The site on deoxyuridine 5'-triphosphate nucleotidohydrolase posed a problem of mixed chemistry. A short helix and the neighbouring strands and loops presented nonpolar side chains alongside hydroxyls, backbone groups and positive charges. Covering nonpolar surface is generally favorable, but burying a polar group carries a cost unless a partner replaces the water it loses. All structures and binding outcomes described here were computed, and none was measured.

Target sequence: METLRVRVRRGVEASDLPLPEPASEHASGADLRSSEAGILQPGEIRAFGTGLSVEIPPGYEFQVRPRSGLALKSGVTVLNTPGTIDADYRGEIRVILYNASRVPFEVRRGDRVAQLVLAPVVRALWDEAECLEETSRQEGGFGSTGVR

Starting minibinder, 74 residues: GLTALQELEVLRAQVVRLYQRPEEVNAQEVIAGLQAAYGQLEEETGDEEKIDAFGEEALVLFQAVVAWLAANRQ

Predicted starting complex, target first:
Amino acid sequence: METLRVRVRRGVEASDLPLPEPASEHASGADLRSSEAGILQPGEIRAFGTGLSVEIPPGYEFQVRPRSGLALKSGVTVLNTPGTIDADYRGEIRVILYNASRVPFEVRRGDRVAQLVLAPVVRALWDEAECLEETSRQEGGFGSTGVR
Amino acid sequence: GLTALQELEVLRAQVVRLYQRPEEVNAQEVIAGLQAAYGQLEEETGDEEKIDAFGEEALVLFQAVVAWLAANRQ
Repeated sequence: METLRVRVRRGVEASDLPLPEPASEHASGADLRSSEAGILQPGEIRAFGTGLSVEIPPGYEFQVRPRSGLALKSGVTVLNTPGTIDADYRGEIRVILYNASRVPFEVRRGDRVAQLVLAPVVRALWDEAECLEETSRQEGGFGSTGVR
Repeated sequence: GLTALQELEVLRAQVVRLYQRPEEVNAQEVIAGLQAAYGQLEEETGDEEKIDAFGEEALVLFQAVVAWLAANRQ
């Protein structure tokens, strides 16, 4: 797995929280902690701060993605996943959480509420064509070739 | 009964149906089903790699239901 250095600034509100760490040895994402506490009522959407700001190298982005265990056990997820952070953004990373369950969920300061994934960004240069080559998928998208 | 993997395939079909024929599917029941299938897999095996892989697939479906719910808030 390739690594890339990313400069990070940690605000006072997160000064005693660890920087994001991989969830496991081979994980592509790093656990992202809330610097805020709050109760998410059923159906509530709320942004939680992280106290982190980053300097992403050009050609890359961070994506804010849900933690599968949090979503599947507690029903709490990142609403706008992937929450894209562009290379020129210097503001605080905030996590927009949605409680899709029927019970209140308490977010405690320091809880791992999302994960950060660093991803390369490739810009398309268009080669306009009159027709496109056929494939086994054709216009079938949405898993049409995965049935067999 | 169905294995956790078999339940996931049923739930995948329900997510597709939610988008195509929402009157036939209760989105909250699909969410509850995904959570139950994940718990069932944890009971079926101690293989952490298998649990993680299943969780990633279940999460894709979970997010699709959440996106539907967000778009259809009244």

The binder engaged mainly through its second and third helices. Its Gln35, Tyr38 and Ala58 surrounded target Leu72, and its Glu42 formed a salt bridge with target Lys73. Binder Phe62, Gln63 and Val66 lay around target Thr77, while binder Arg73 hydrogen-bonded to the backbone of target Gly43. Each mutant was made from the best design so far and compared with it.

## Mutant 1: Gly55 to Lys

With Gly55 changed to Lys, predicted binding was far weaker than for the starting design. The glycine, in helix 3, had only grazed target Ser68 and Leu72, and the mutant could not be placed reliably on the target. There was probably too little room for a long side chain. Gly55 was retained.

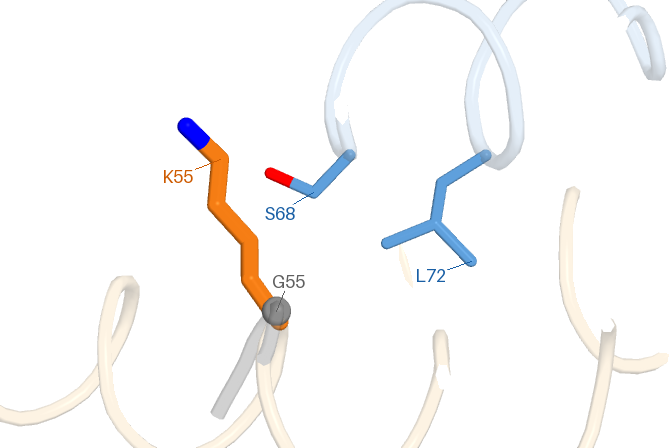
Gly55 to Lys near target Ser68 and Leu72, with the old residue in gray, the new one in orange and target residues in blue. Here and below, any dashes link polar atoms that lie close in one sampled model; a bond that most other predictions lack is treated as absent in the text.

## Mutant 2: Leu34 to Trp

Computed affinity after changing Leu34 to Trp stood far below that of the starting design. The leucine, in helix 2, had made marginal contact with target Leu72, and the mutant gave no dependable binding geometry. The bulky indole may have disturbed helix packing or obstructed the approach. The edit was dropped.

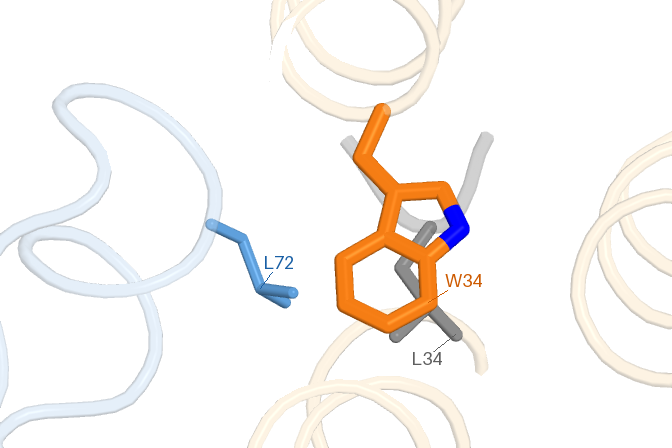
Leu34 to Trp beside target Leu72.

## Mutant 3: Phe62 to Val

For Phe62 to Val, the predicted verdict was a large loss. From helix 3, the ring had rested against target Ala71, Gly75, Thr77 and Ala100, whereas the position of the mutant binder was uncertain. A short, beta-branched side chain probably filled this space poorly. Phe62 was retained.

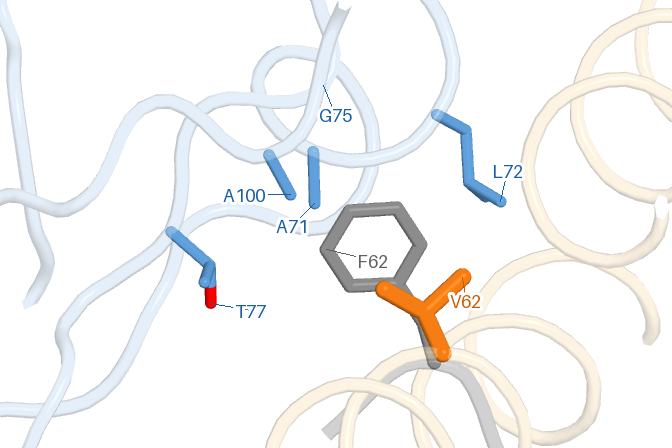
Phe62 to Val among target Ala71, Leu72, Gly75, Thr77 and Ala100.

## Mutant 4: Gln35 to Phe and Val66 to Glu

With Gln35 changed to Phe and Val66 to Glu, modelled binding was far weaker than for the starting design. Gln35 had contacted target Leu72 and hydrogen-bonded to its backbone, while Val66 had lain against target Thr77 and Tyr98. No reliable complex emerged. Either a rigid ring at 35 or a buried charge at 66 could have been responsible, and both edits were dropped.

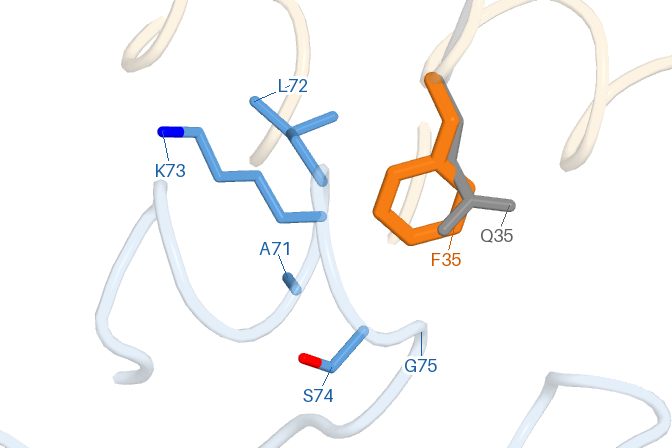
Gln35 to Phe, superposed on the earlier design's pose, near target Leu72, Ser74 and Gly75.

## Mutant 5: Leu59 to Phe

Predicted affinity after changing Leu59 to Phe fell far below that of the starting design. This helix 3 leucine had fitted against target Pro66 and Ser68, and the mutant had no well-defined placement. Since both side chains are nonpolar, size or shape was the likely difficulty. Leu59 was retained.

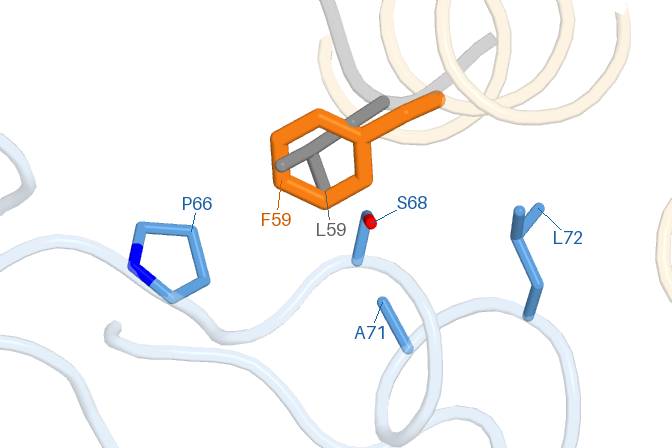
Leu59 to Phe near target Pro66, Ser68, Ala71 and Leu72.

## Mutant 6: Gln35 to Met

For Gln35 to Met, the computed verdict was a gain. Methionine gave up the hydrogen bond to the backbone of target Leu72, but still lay against that residue and also reached target Ser74 and Gly75. Broader coverage by a flexible, nonpolar chain apparently outweighed the lost bond. This mutant became the best design so far.

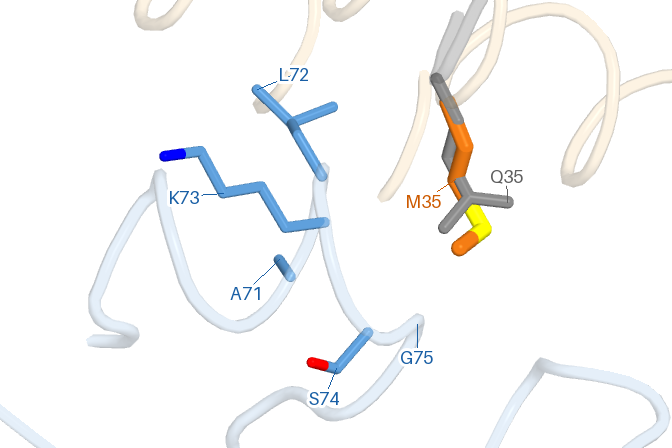
Gln35 to Met near target Leu72, Ser74 and Gly75.

## Mutant 7: Ala32 to Asp

With Ala32 changed to Asp, predicted binding was stronger than for the best design so far. The alanine, in helix 2, had no persistent target contact, whereas aspartate met target Arg102 in a salt bridge. Binder Gln28 also gained contact with that arginine and a hydrogen bond to the backbone of target Ala100, and binder Phe62 reached target Leu72. The charge pair may have settled the helix against the target loop. Asp32 was carried forward.

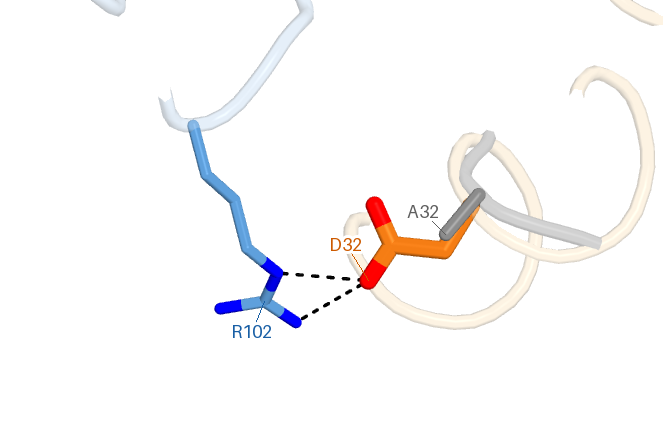
Ala32 to Asp beside target Arg102.

## Mutant 8: Ile31 to Val and Leu69 to Gln

Modelled affinity after changing Ile31 to Val and Leu69 to Gln stood about level with that of the best design so far. Val31 preserved the contact with target Ala100. Gln69 lay against target Tyr98 and hydrogen-bonded to it, where leucine had only brushed it. Desolvation or the smaller residue at 31 may have offset the new bond. Neither edit was kept.

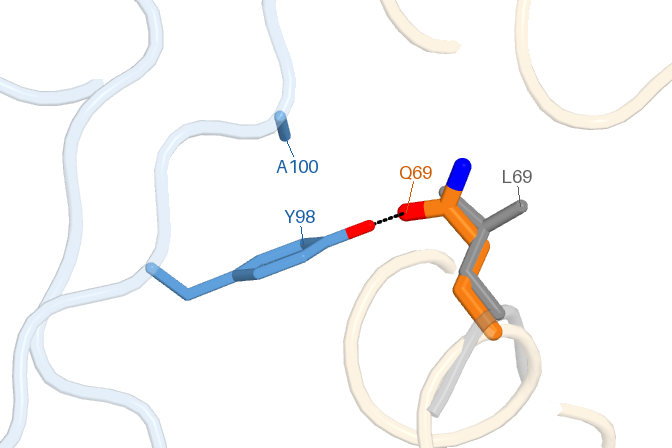
Leu69 to Gln near target Tyr98 and Ala100.

## Mutant 9: Gln28 to Lys and Gln63 to Ser

For Gln28 to Lys together with Gln63 to Ser, the prediction was a large loss. Lys28 lacked the backbone bond to target Ala100 and only skimmed that residue and the like-charged Arg102. Gln63 had hydrogen-bonded to target Thr77 and the Val78 backbone and touched Thr81, but serine, probably too short, made no lasting contact. Binder Phe62 also lost target Leu72. The two edits' effects could not be separated, and both were dropped.

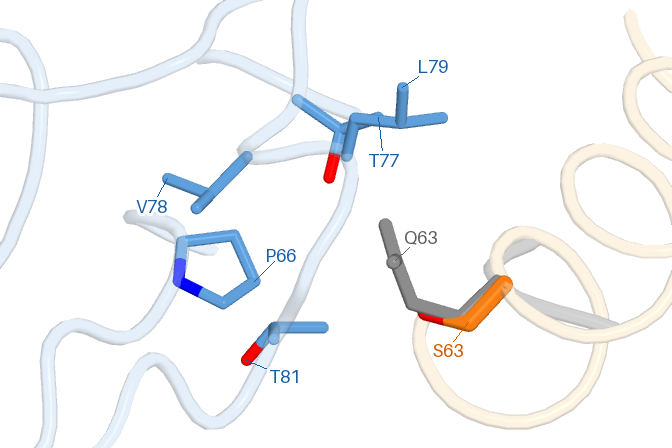
Gln63 to Ser near target Thr77, Val78, Leu79 and Thr81.

## Mutant 10: Phe62 to Ile and Arg73 to Glu

With Phe62 changed to Ile and Arg73 to Glu, computed binding was far weaker than for the best design so far. Ile62 kept only glancing contact with target Ala71 and Leu72. Binder Glu73 lost the backbone bond to target Gly43 and the contact with Ile45, and barely reached Tyr98. Binder Met35 and Ala58 also lost their packing against target Leu72, suggesting a wider loosening that either edit could have caused. Neither was kept.

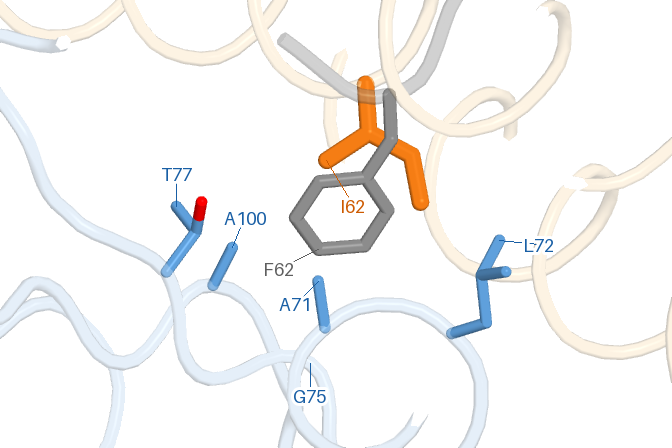
Phe62 to Ile among target Ala71, Leu72, Gly75, Thr77 and Ala100.

## Mutant 11: Ala70 to Val

Predicted affinity after changing Ala70 to Val rose above that of the best design so far. Alanine, late in helix 3, had scarcely reached target Leu79, whereas valine rested against target Tyr98. The added methyl groups probably covered more nonpolar surface. Val70 was carried forward.

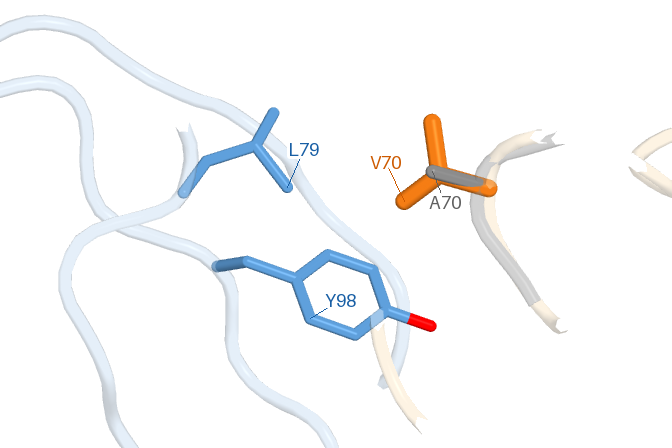
Ala70 to Val near target Leu79 and Tyr98.

## Mutant 12: Tyr38 to Gln

For Tyr38 to Gln, the modelled verdict was a loss. The tyrosine, in helix 2, had spanned target Leu72 and Lys73, while glutamine contacted only Leu72. The ring was presumably a better surface for the aliphatic part of the lysine. Tyr38 was retained.

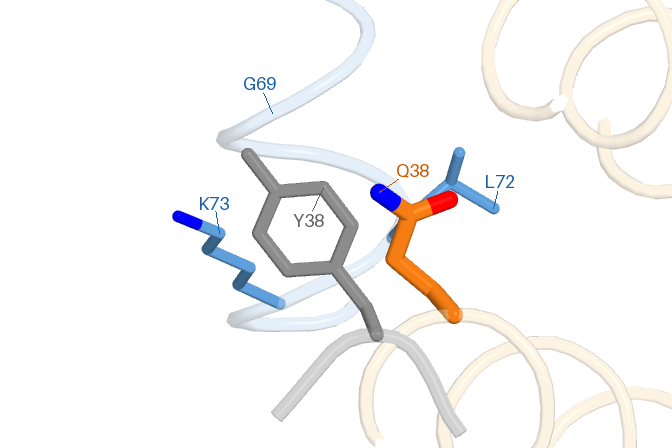
Tyr38 to Gln near target Gly69, Leu72 and Lys73.

## Mutant 13: Ala67 to Arg and Leu69 to Val

With Ala67 changed to Arg and Leu69 to Val, predicted binding was stronger than for the best design so far. Ala67 had made no sustained contact, but arginine reached from helix 3 to hydrogen-bond with the backbone of target Thr81. Val69, like leucine, only grazed target Tyr98, and binder Gln63 lost its packing against target Thr77. The new bond was a plausible contributor, although neither edit was tested alone. Both were carried forward.

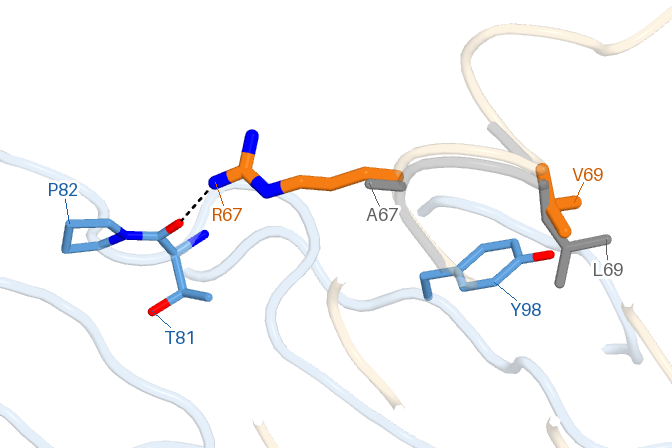
Ala67 to Arg and Leu69 to Val near target Thr81, Pro82 and Tyr98.

## Mutant 14: Asp32 to Glu

Computed affinity after changing Asp32 to Glu remained about level with that of the best design so far. Glutamate preserved both the packing and the salt bridge with target Arg102, suggesting that charge mattered more here than length. Asp32 was retained.

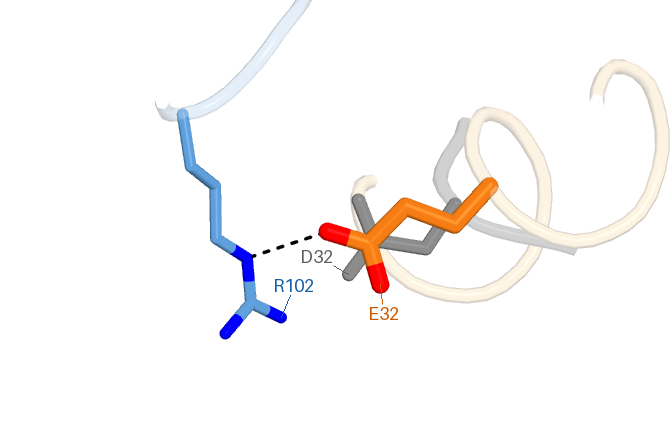
Asp32 to Glu beside target Arg102.

## Mutant 15: Asp32 to Thr and Gln63 to Asn

For Asp32 to Thr together with Gln63 to Asn, the prediction was a loss. Threonine no longer engaged target Arg102. The shorter Asn63 still hydrogen-bonded to target Thr77, but lacked glutamine's bonds to the target backbone at Val78 and Leu79 and its contact with Thr81. Binder Phe62 and Val70 also lost target Leu72 and Leu79, respectively. Lost charge and lost reach may both have contributed, and neither edit was kept.

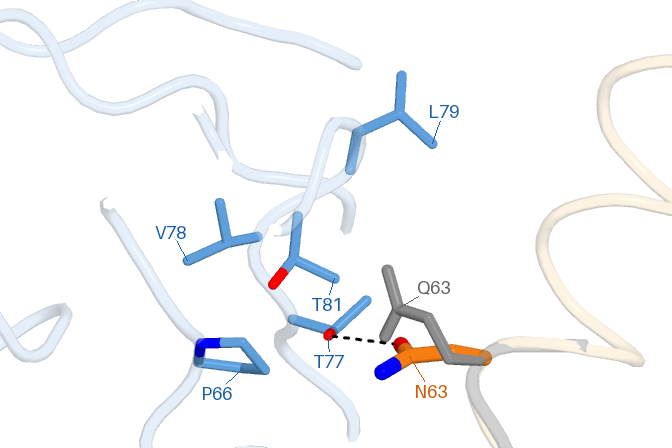
Gln63 to Asn near target Thr77, Val78, Leu79 and Thr81.

## Mutant 16: Val69 to Lys

With Val69 changed to Lys, modelled binding was about the same as for the best design so far. Both residues merely brushed target Tyr98, consistent with a tolerant position at the edge of the interface. Val69 was retained.

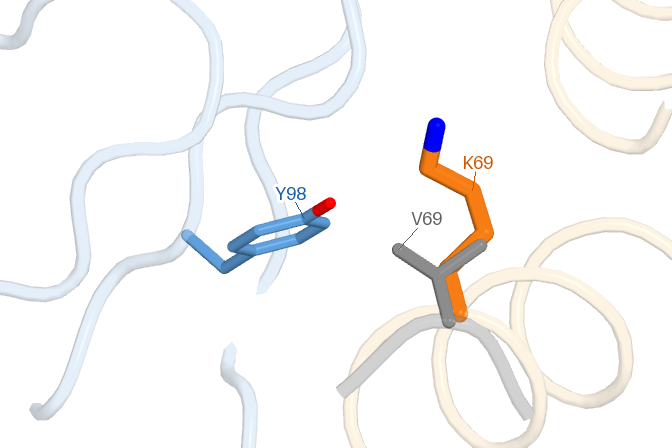
Val69 to Lys beside target Tyr98.

## Mutant 17: Phe62 to Leu

Predicted affinity after changing Phe62 to Leu stood about level with that of the best design so far. Of the ring's contacts, leucine kept only target Ala71, so the contacts did not explain the result. Unlike valine and isoleucine, leucine is not beta-branched, and it may have suited this helical position better than they did. Phe62 was retained.

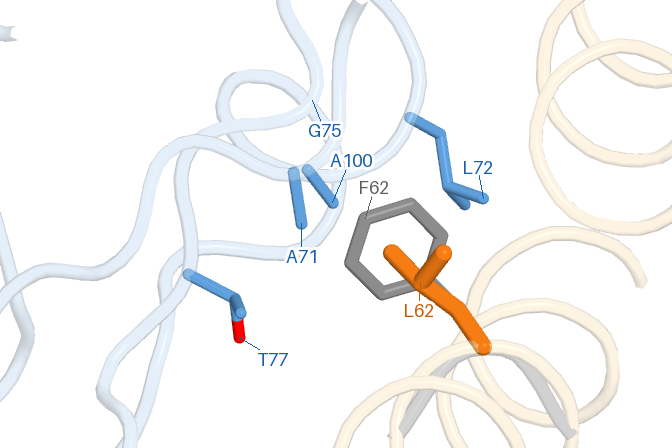
Phe62 to Leu among target Ala71, Leu72, Gly75, Thr77 and Ala100.

## Mutant 18: Met35 to Arg and Val70 to Ile

For Met35 to Arg together with Val70 to Ile, the computed verdict was a loss. Arginine kept methionine's contacts and added hydrogen bonds to the backbone of target Leu72 and Lys73. Val70 had by then been touching target Ile45, Leu79 and Tyr98, and isoleucine lost Ile45. Binder Phe62 also lost target Leu72. Burying a charge at 35 or adding bulk at 70 may have outweighed the new bonds. Both edits were dropped.

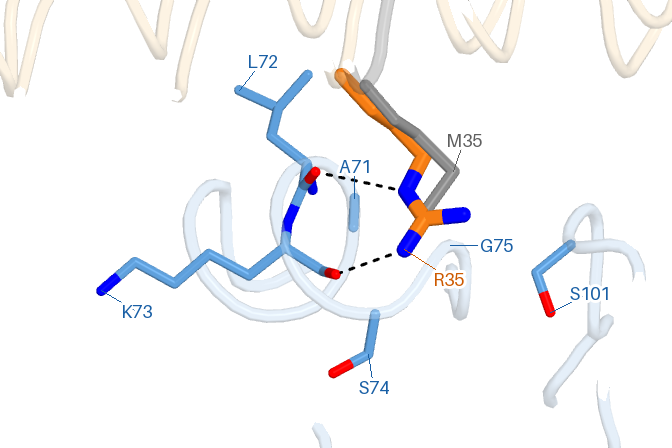
Met35 to Arg near target Leu72, Lys73, Ser74 and Gly75.

## Final design and site preferences

Mutant 13 was the best design overall, with predicted binding far stronger than at the start and a confidently modelled interface. It carried Ala32 to Asp, Gln35 to Met, Ala67 to Arg, Leu69 to Val and Ala70 to Val.

Final sequence: GLTALQELEVLRAQVVRLYQRPEEVNAQEVIDGLMAAYGQLEEETGDEEKIDAFGEEALVLFQAVVRWVVANRQ

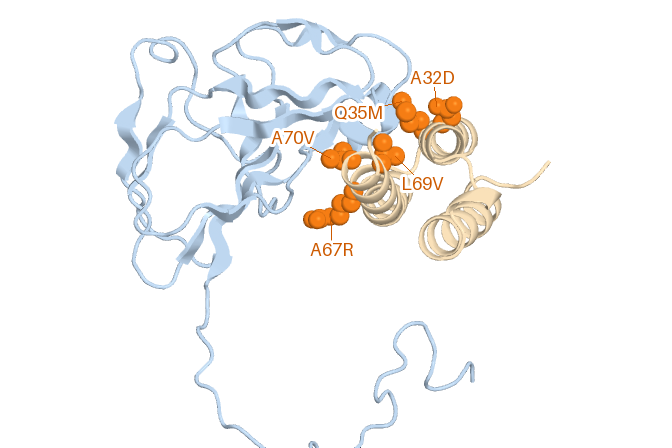
The final complex, with the target in pale blue, the binder in pale orange and side chains that differ from the start as orange spheres.

The predictions favored a closely fitted, largely nonpolar center around the target's short helix. On the binder, this meant flexible Met35, aromatic Tyr38, Leu59, and Phe or Leu at 62. Further along helix 3, a compact valine was favored at 70, joining binder Val66 against target Tyr98.

Around this center, the predictions favored polar side chains of suitable charge and reach: Asp or Glu at binder position 32 for target Arg102 and, on the evidence of paired edits only, binder Gln28, Gln63, Arg67 and Arg73 for the target backbone. Binder position 69 appeared permissive, and the salt bridge from binder Glu42 went untested.

The predictions disfavored Lys in place of binder Gly55, large rings at 34 and 59, and beta-branching at 62. Less certainly, they argued against shortening Gln63 or placing a charge at 35 or 66.